# Reading an antibody interface on a family I36 peptidase inhibitor

## The target and its site

The target is a peptidase inhibitor family I36 protein from unclassified *Streptomyces*; the sequence may be one domain of it.

Target sequence: MKTFKTALSVAAVSIAACLSTATPASAATADNGVCETYEICWYYNSGYRGGVADFTQADARYDQNDTFHGTGGQINNNIASGKNRNPGYNAIGWQYYNWTGWAFTLLASGDPNCCVSELPGAYKNAISSHSHRPYGT

The binder is an antibody Fv, a heavy variable domain (H:) paired with a light one (L:). Its residues always carry those prefixes; target residues carry none. Numbering runs sequentially along each chain.

Starting binder: VH: EVKLQESGPSLVKPSQTLSLTCSVTGDFDDYYPWSWIRQFPGNRLEYMGFVDYEGKTNYNPSLKSRISITRDTSKNQYYLDLNSVTTEDTAVYYCANINNIYWGQGTTVTVSS VL: DIELTQSPATLSVTPGNSVSISCRASQSVTNPNIVPLRFWYQQKSHESPRLLIKYEPDLESGIPSRFSGSGSGTDFTLSINSVETEDLAVYFCQQSLEGKITFGGGTKLEIK

Structure prediction before any mutation:
Amino acid sequence: MKTFKTALSVAAVSIAACLSTATPASAATADNGVCETYEICWYYNSGYRGGVADFTQADARYDQNDTFHGTGGQINNNIASGKNRNPGYNAIGWQYYNWTGWAFTLLASGDPNCCVSELPGAYKNAISSHSHRPYGT
Amino acid sequence: EVKLQESGPSLVKPSQTLSLTCSVTGDFDDYYPWSWIRQFPGNRLEYMGFVDYEGKTNYNPSLKSRISITRDTSKNQYYLDLNSVTTEDTAVYYCANINNIYWGQGTTVTVSS
Amino acid sequence: DIELTQSPATLSVTPGNSVSISCRASQSVTNPNIVPLRFWYQQKSHESPRLLIKYEPDLESGIPSRFSGSGSGTDFTLSINSVETEDLAVYFCQQSLEGKITFGGGTKLEIK
Repeated sequence: MKTFKTALSVAAVSIAACLSTATPASAATADNGVCETYEICWYYNSGYRGGVADFTQADARYDQNDTFHGTGGQINNNIASGKNRNPGYNAIGWQYYNWTGWAFTLLASGDPNCCVSELPGAYKNAISSHSHRPYGT
Repeated sequence: EVKLQESGPSLVKPSQTLSLTCSVTGDFDDYYPWSWIRQFPGNRLEYMGFVDYEGKTNYNPSLKSRISITRDTSKNQYYLDLNSVTTEDTAVYYCANINNIYWGQGTTVTVSS
Repeated sequence: DIELTQSPATLSVTPGNSVSISCRASQSVTNPNIVPLRFWYQQKSHESPRLLIKYEPDLESGIPSRFSGSGSGTDFTLSINSVETEDLAVYFCQQSLEGKITFGGGTKLEIK
């Protein structure tokens, strides 16, 4: 029964699928689902609810492996609210991948427009990438 | 690199439909929205509209009653149909991406009897 | 509708001197989270427009650093420091705001 051990070893591959507990490279340094200082935080629901995707770096493409912490739903086209906790940079949410289309900006932390509890109409559930720009530029 | 090439008739009669194709080749992402822009004699540029990955369109209101922009993702092609043309539609027609980072070479269309 | 007024229509300059081209939007933005996207293009005779400045003030890759963009409020400007003979072209501004895309009327730069 020499082939039996090999088949069970291949079945351990399911461990790698079960280990997809985090949104790896595309969510770039995603935290434990806590919106911390210096992070850009997108939320699934309005009112900063429904799970969070938190970033320290720009992300050119929210793909199917990029999910909200807590809920596990895809980030792409599912963002309803956001907080920018980076005091030096604006966070720019883009309609399409690679920072194209229209843009919706969360101003730097400390500005009253850093945080939006409900994205307006055409911007809600429509963000696919984000970038940063120094505050005041 | 991304390359865009416009194709279609160079001469169209008034009241007919102008139909153009944009073919996209190179290392591009299917999720990019693509636009049509025209340039009149005298250099004035006019944004005509775009179509996105999901087939949603955004048209210049001045053209909304006459314009249709569509795409075929299997062919990497984008199409412009402009109905009921007049001599005022004589222009160079460009395809470009939504933020106009990539422009085609342009195709000259003359509307004349 | 947002109109862009570009000035001057024609500009003549001696190589080595600097110039500025201005663009003014007819409307200001009322929502501080919605920021106009602003672009500058160069078009040489018989060529397609070429992007110079994207998302003002960012310089497009491969564009010489003598080109720069700036702006505030409704006004934005393309500056060319130490103009070279190869800069002979028509220059266009563009704004994208809330899905509306508008071009300026163009500025013809002539070299003396």

All structures and binding outcomes here are computed by a structure prediction model, not measured.

The site is rich in aromatic residues, with arginines at R61 and R133. In the starting model, the heavy chain covers Y96: H:P33, H:D52 and H:I98 pack on it, and H:D52 also hydrogen-bonds to it. H:D29 forms a salt bridge with R61, H:Y31 packs on R61 and Y97, and the H:N99 side chain hydrogen-bonds to the backbone of G101. The light chain covers W94, W102, F104 and Y123, mostly through its first loop, while L:D58 pairs with R133.

Each design below edits the current lead, and an edit is kept only if the design is predicted to bind better.

## Heavy loop H1 and light loop L1

The first design carries one edit, H:Y32D, in H1. The tyrosine makes no steady contact with the target. Relative to the current lead, H:Y32D makes the binder a far poorer one by prediction, so the lead stays. The model cannot place the aspartate reliably. Contacts do not explain the drop; swapping a large aromatic ring for a small charged group may disturb the loop itself.

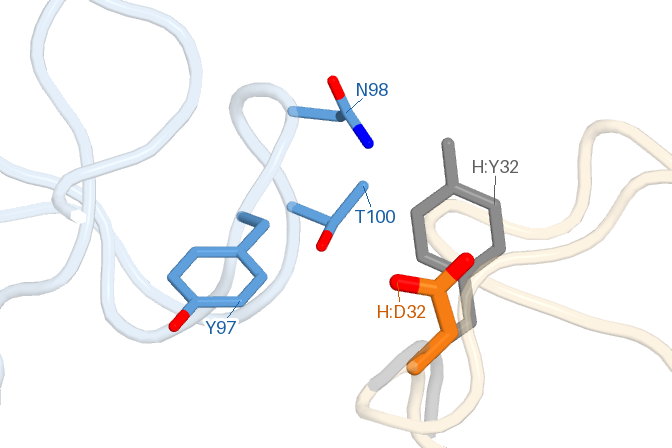
Close-up of H:Y32D laid onto the earlier design's pose, near Y97, N98 and T100; the old side chain is gray, the new one orange and the target blue. Only one of the repeated predictions is pictured each time, with dashes for its possible hydrogen bonds; a bond that most other predictions lack is treated as absent in the text.

The next design combines H:I98P in H3 with L:N33R and L:I34Y in L1. H:I98 packs on Y96. L:N33 packs on F104, pairs backbone to backbone with T105, and uses its side chain to hydrogen-bond to the backbones of T105 and N113. L:I34 packs on F104 and Y123. Curator note: with all three in place, the binder is predicted to bind the target far worse, and the lead is unchanged. None of the new residues settles into a trustworthy position. A large, charged arginine probably cannot replace the compact asparagine, but the three edits cannot be separated.

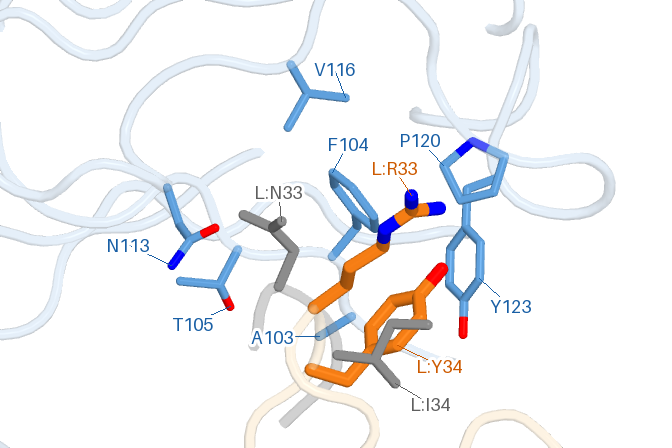
Close-up of L:N33R and L:I34Y laid onto the earlier design's pose, near F104, T105, N113 and Y123.

Another triple follows: H:D29H, H:Y31E and L:L37Y. The aspartate holds R61 by a salt bridge, the tyrosine packs on R61 and Y97, and the leucine packs on W94, W102 and A103. The modelled effect of this set on binding is strongly detrimental, and the lead stands. The binder now sits differently: H:H29 packs on Y48, H:E31 forms a salt bridge with K83, and L:Y37 packs on F104 and N113. Losing the negative charge that faces R61 may contribute, though the edits share the blame.

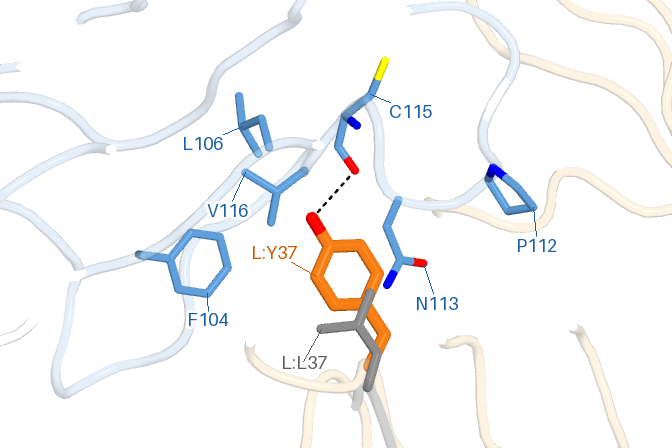
Close-up of L:L37Y, with the old binder laid onto the new pose, near F104, N113 and V116.

Next come H:P33W in H1, H:N99T in H3 and L:I34K in L1. H:P33 packs on Y96, the H:N99 side chain hydrogen-bonds to the backbone of G101, and L:I34 packs on F104 and Y123. Relative to the current lead, this trio makes a far poorer binder in the computed ranking, and nothing is carried forward. No reliable placement emerges for any of the three. A charged lysine is likely a poor match for the greasy spot L:I34 fills, but its share of the loss is unknown.

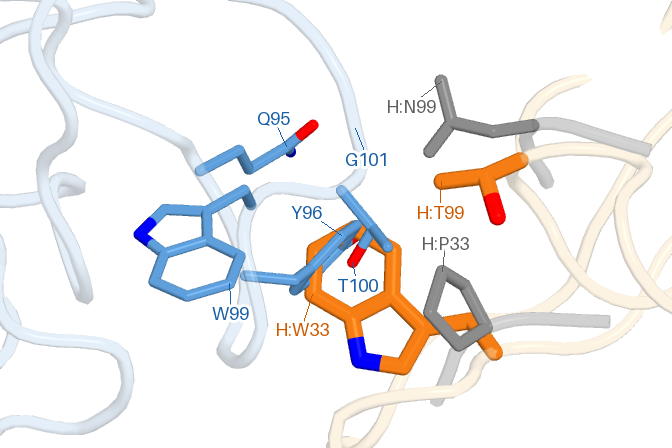
Close-up of H:P33W and H:N99T laid onto the earlier design's pose, near Y96, T100 and G101.

## Heavy loop H3

H:N100G is a single edit beside H:N99. The asparagine has no steady target contact. Curator note: with H:N100G in place, the binder is predicted to bind the target better, and this design becomes the current lead. The glycine touches nothing steadily either. Elsewhere, the H:Y53 side chain gains a hydrogen bond to the backbone of Y97, while H:I98 lets go of Y96. The benefit is therefore indirect; glycine's flexibility may let the loop settle differently.

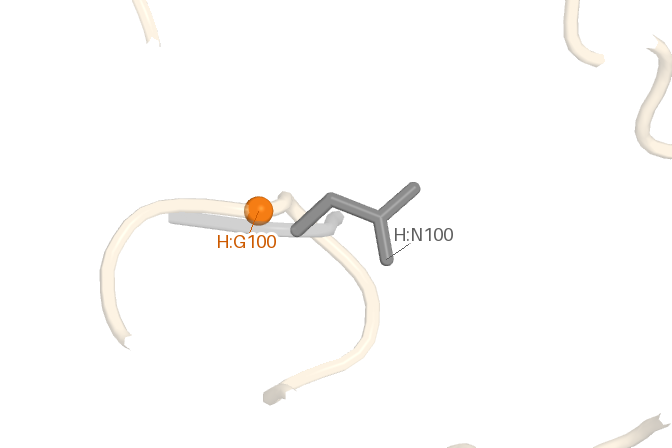
Close-up of H:N100G, with the old binder laid onto the new pose; no target residue is close enough to be drawn.

## The start of H1 and the core of L1

H:D27E keeps the charge and lengthens the side chain. In the current lead, H:D27 packs on F4. The effect of H:D27E on binding is predicted to be neutral, so the lead is kept. The glutamate has no steady contact, which suggests that touching F4 contributes little.

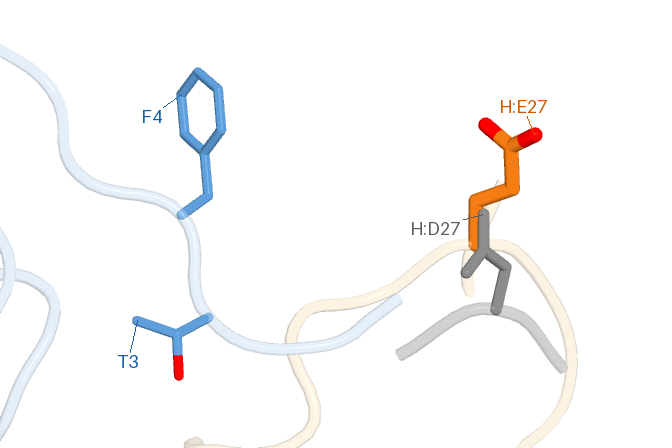
Close-up of H:D27E, near T3 and F4.

L:I34H tests the L1 isoleucine alone. L:I34 packs on F104 and Y123. Relative to the current lead, L:I34H makes the binder a far poorer one in the model, and the lead remains. The histidine finds no dependable position. Its polar ring probably suits this greasy, aromatic pocket less well than isoleucine does, and here no other edit can share the blame.

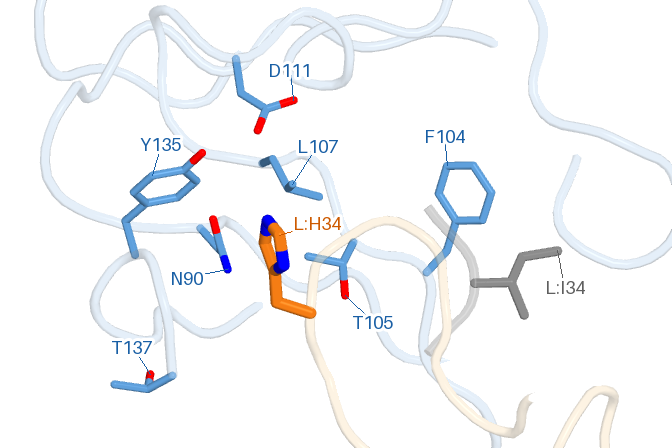
Close-up of L:I34H laid onto the earlier design's pose, near F104, T105 and L107.

## H1 with light loops L1 and L2

Three edits come together: H:D29L, L:P32S and L:Y55W. In the current lead, H:D29 hydrogen-bonds to N98, L:P32 packs on N113 and L:Y55 packs on W94. Curator note: with these in place, the binder is predicted to bind the target worse, and the lead holds. H:L29 has no steady contact, L:S32 hydrogen-bonds to N113, and L:W55 spreads over I92, W94 and R133. H:I98 regains Y96, but H:Y31 loses Y97. With gains and losses mixed, the contacts do not single out a cause.

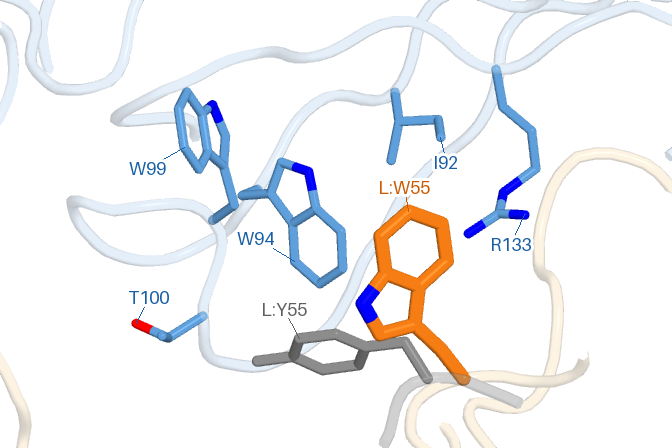
Close-up of L:Y55W, near I92, W94 and R133.

H:D30S removes a charge from H1. H:D30 merely grazes K2. The effect of H:D30S on binding is computed to be neutral, and the lead is retained. The serine has no steady contact, so this charge seems to matter little here.

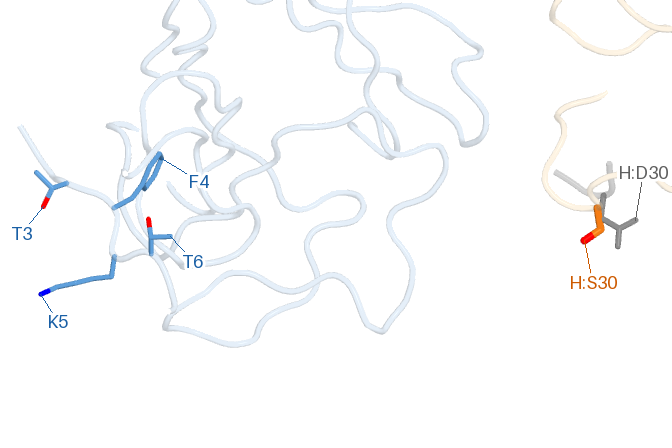
Close-up of H:D30S, near T3, F4 and K5.

H:F28P replaces an aromatic ring with a smaller, rigid residue. H:F28 has only a light touch on K2 and F4. Relative to the current lead, H:F28P makes an equivalent binder by prediction, and the lead stays put. The proline makes no steady contact; there was probably little there to lose.

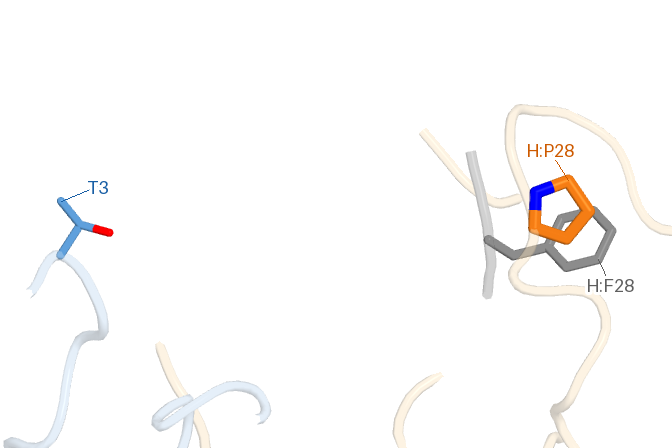
Close-up of H:F28P, near T3.

The next set is H:D30E, L:P32G and L:D58S. H:D30 grazes K2, L:P32 packs on N113, and L:D58 forms a salt bridge with R133. Curator note: with the set in place, the binder is predicted to bind the target far worse, so it is set aside. The model gives no dependable pose for the new residues. Serine has no charge to offer R133, a likely contributor among three edits.

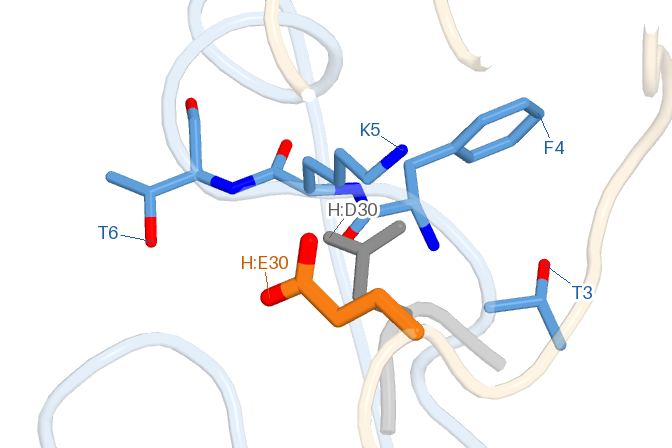
Close-up of H:D30E laid onto the earlier design's pose, near F4 and K5.

H:D30M, L:E56D and L:D58Q form another trio. H:D30 brushes K2, L:E56 brushes R133, and L:D58 holds R133 by its salt bridge. The effect of the trio on binding is predicted to be strongly detrimental, and the lead is unaltered. The pose shifts; H:M30 and L:D56 have no steady contact, and L:Q58 only skims L107 and N113. Glutamine is polar but uncharged, so losing the salt bridge is again a plausible, unproven cause.

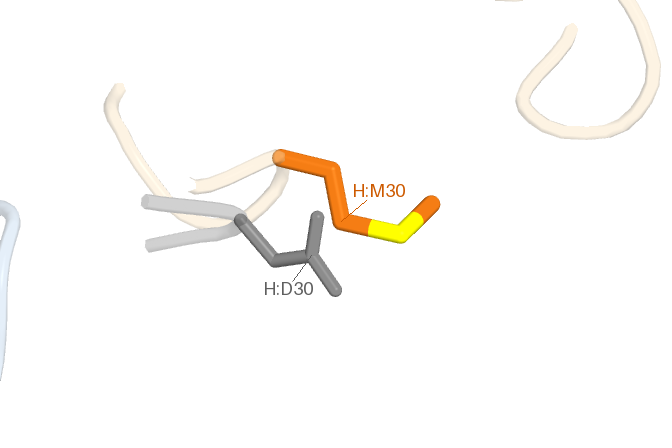
Close-up of H:D30M, with the old binder laid onto the new pose; no target residue is close enough to be drawn.

## The edge of H1 and the core of L1

H:G26R puts a long, positive side chain at the edge of H1. H:G26 has no steady contact. Relative to the current lead, H:G26R makes an equivalent binder in the computed ranking, and the lead is kept. The arginine finds no steady partner, and H:D29 loses its hydrogen bond to N98. That bond is apparently not essential.

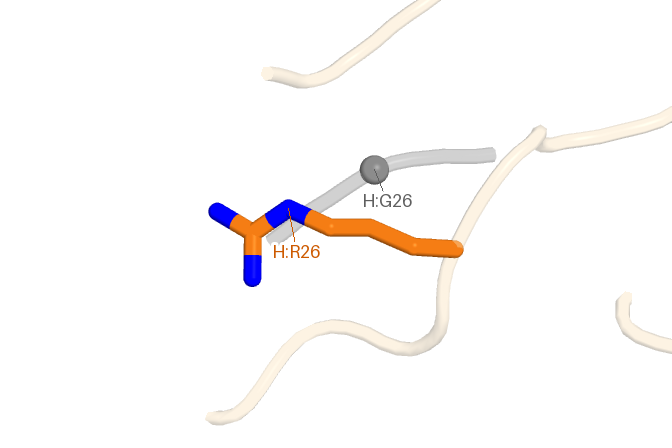
Close-up of H:G26R, with the old binder laid onto the new pose; no target residue is close enough to be drawn.

H:D30E returns, now with L:N33I and L:I34M. H:D30 grazes K2; L:N33 packs on F104 and hydrogen-bonds to T105 and N113; L:I34 packs on F104 and Y123. Curator note: with these edits in place, the binder is predicted to bind the target far worse, and the lead survives. None of the new side chains can be placed with confidence. Isoleucine cannot make asparagine's side-chain hydrogen bonds, which may be part of the cost.

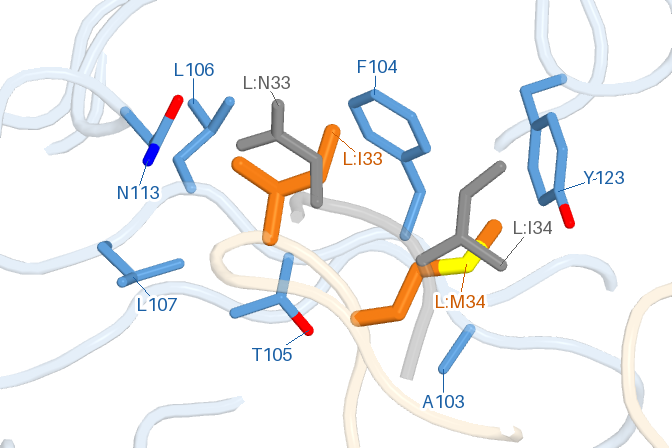
Close-up of L:N33I and L:I34M laid onto the earlier design's pose, near F104, T105, N113 and Y123.

## Light loops L2 and L3

L:Y55N in L2 joins L:S96L and L:G99N in L3. L:Y55 packs on W94, L:S96 has no steady contact, and L:G99 just grazes W102. The effect of these three on binding is predicted to be favorable, and the design becomes the current lead. L:N55 makes a hydrogen bond to R133 through its backbone, L:L96 packs on G101 and W102, and L:N99 hydrogen-bonds to Q95. H:Y53 gives up its hydrogen bond to Y97. The new L3 contacts may outweigh that loss, but the edits are not tested apart.

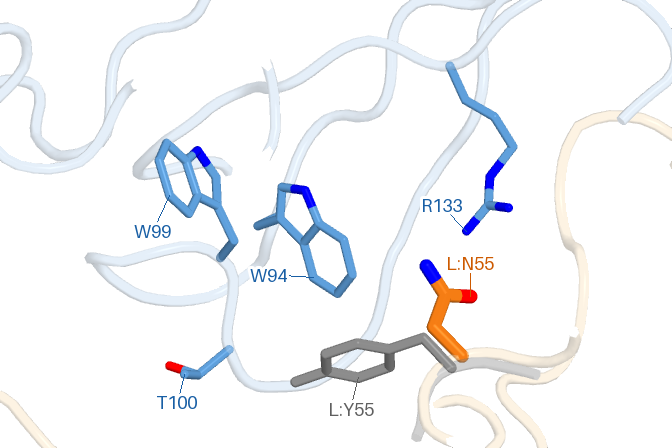
Close-up of L:Y55N, near W94, W99 and R133.

This last lead is the overall best, predicted to bind far better than the starting binder. It carries H:N100G, L:Y55N, L:S96L and L:G99N.

Final binder: VH: EVKLQESGPSLVKPSQTLSLTCSVTGDFDDYYPWSWIRQFPGNRLEYMGFVDYEGKTNYNPSLKSRISITRDTSKNQYYLDLNSVTTEDTAVYYCANINGIYWGQGTTVTVSS VL: DIELTQSPATLSVTPGNSVSISCRASQSVTNPNIVPLRFWYQQKSHESPRLLIKNEPDLESGIPSRFSGSGSGTDFTLSINSVETEDLAVYFCQQLLENKITFGGGTKLEIK

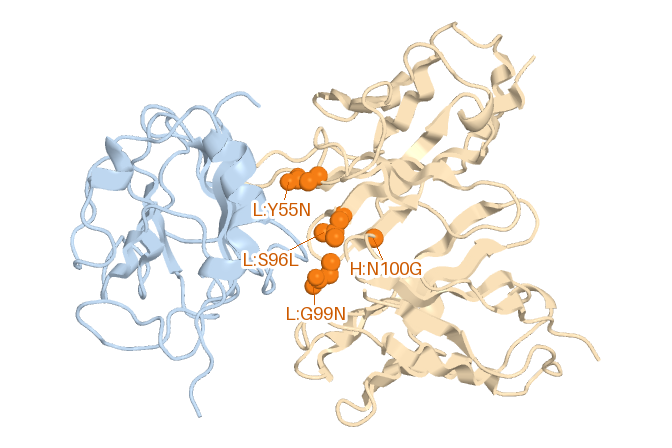
The whole final complex, target pale blue and binder pale orange, with the side chains that differ from the start as orange spheres.

## What this target wants from a binder

The predictions favor protecting the L1 core. L:I34 is the clearest case: a greasy side chain suits F104 and Y123, and histidine alone is costly. Tyrosine, lysine and methionine also appear there only in failing combinations. L:N33 calls for a compact, hydrogen-bonding side chain; arginine and isoleucine both coincide with large losses, though never alone.

At L:D58, a negative charge facing R133 looks valuable. Both uncharged replacements accompany large losses, again with other edits present. In L3, a greasy residue at L:96 near W102 and a polar one at L:99 near Q95 look promising as a set with L:N55.

On the heavy chain, Y96 is the main surface to cover, and H:P33 and H:D52 do so in the final model. H:Y32 deserves caution despite touching nothing, since aspartate there is costly. Glycine at H:100 helps, also without a direct contact. The outer part of H1 is more forgiving: the single edits tried at H:26, H:27, H:28 and H:30 change little, so effort is better spent elsewhere.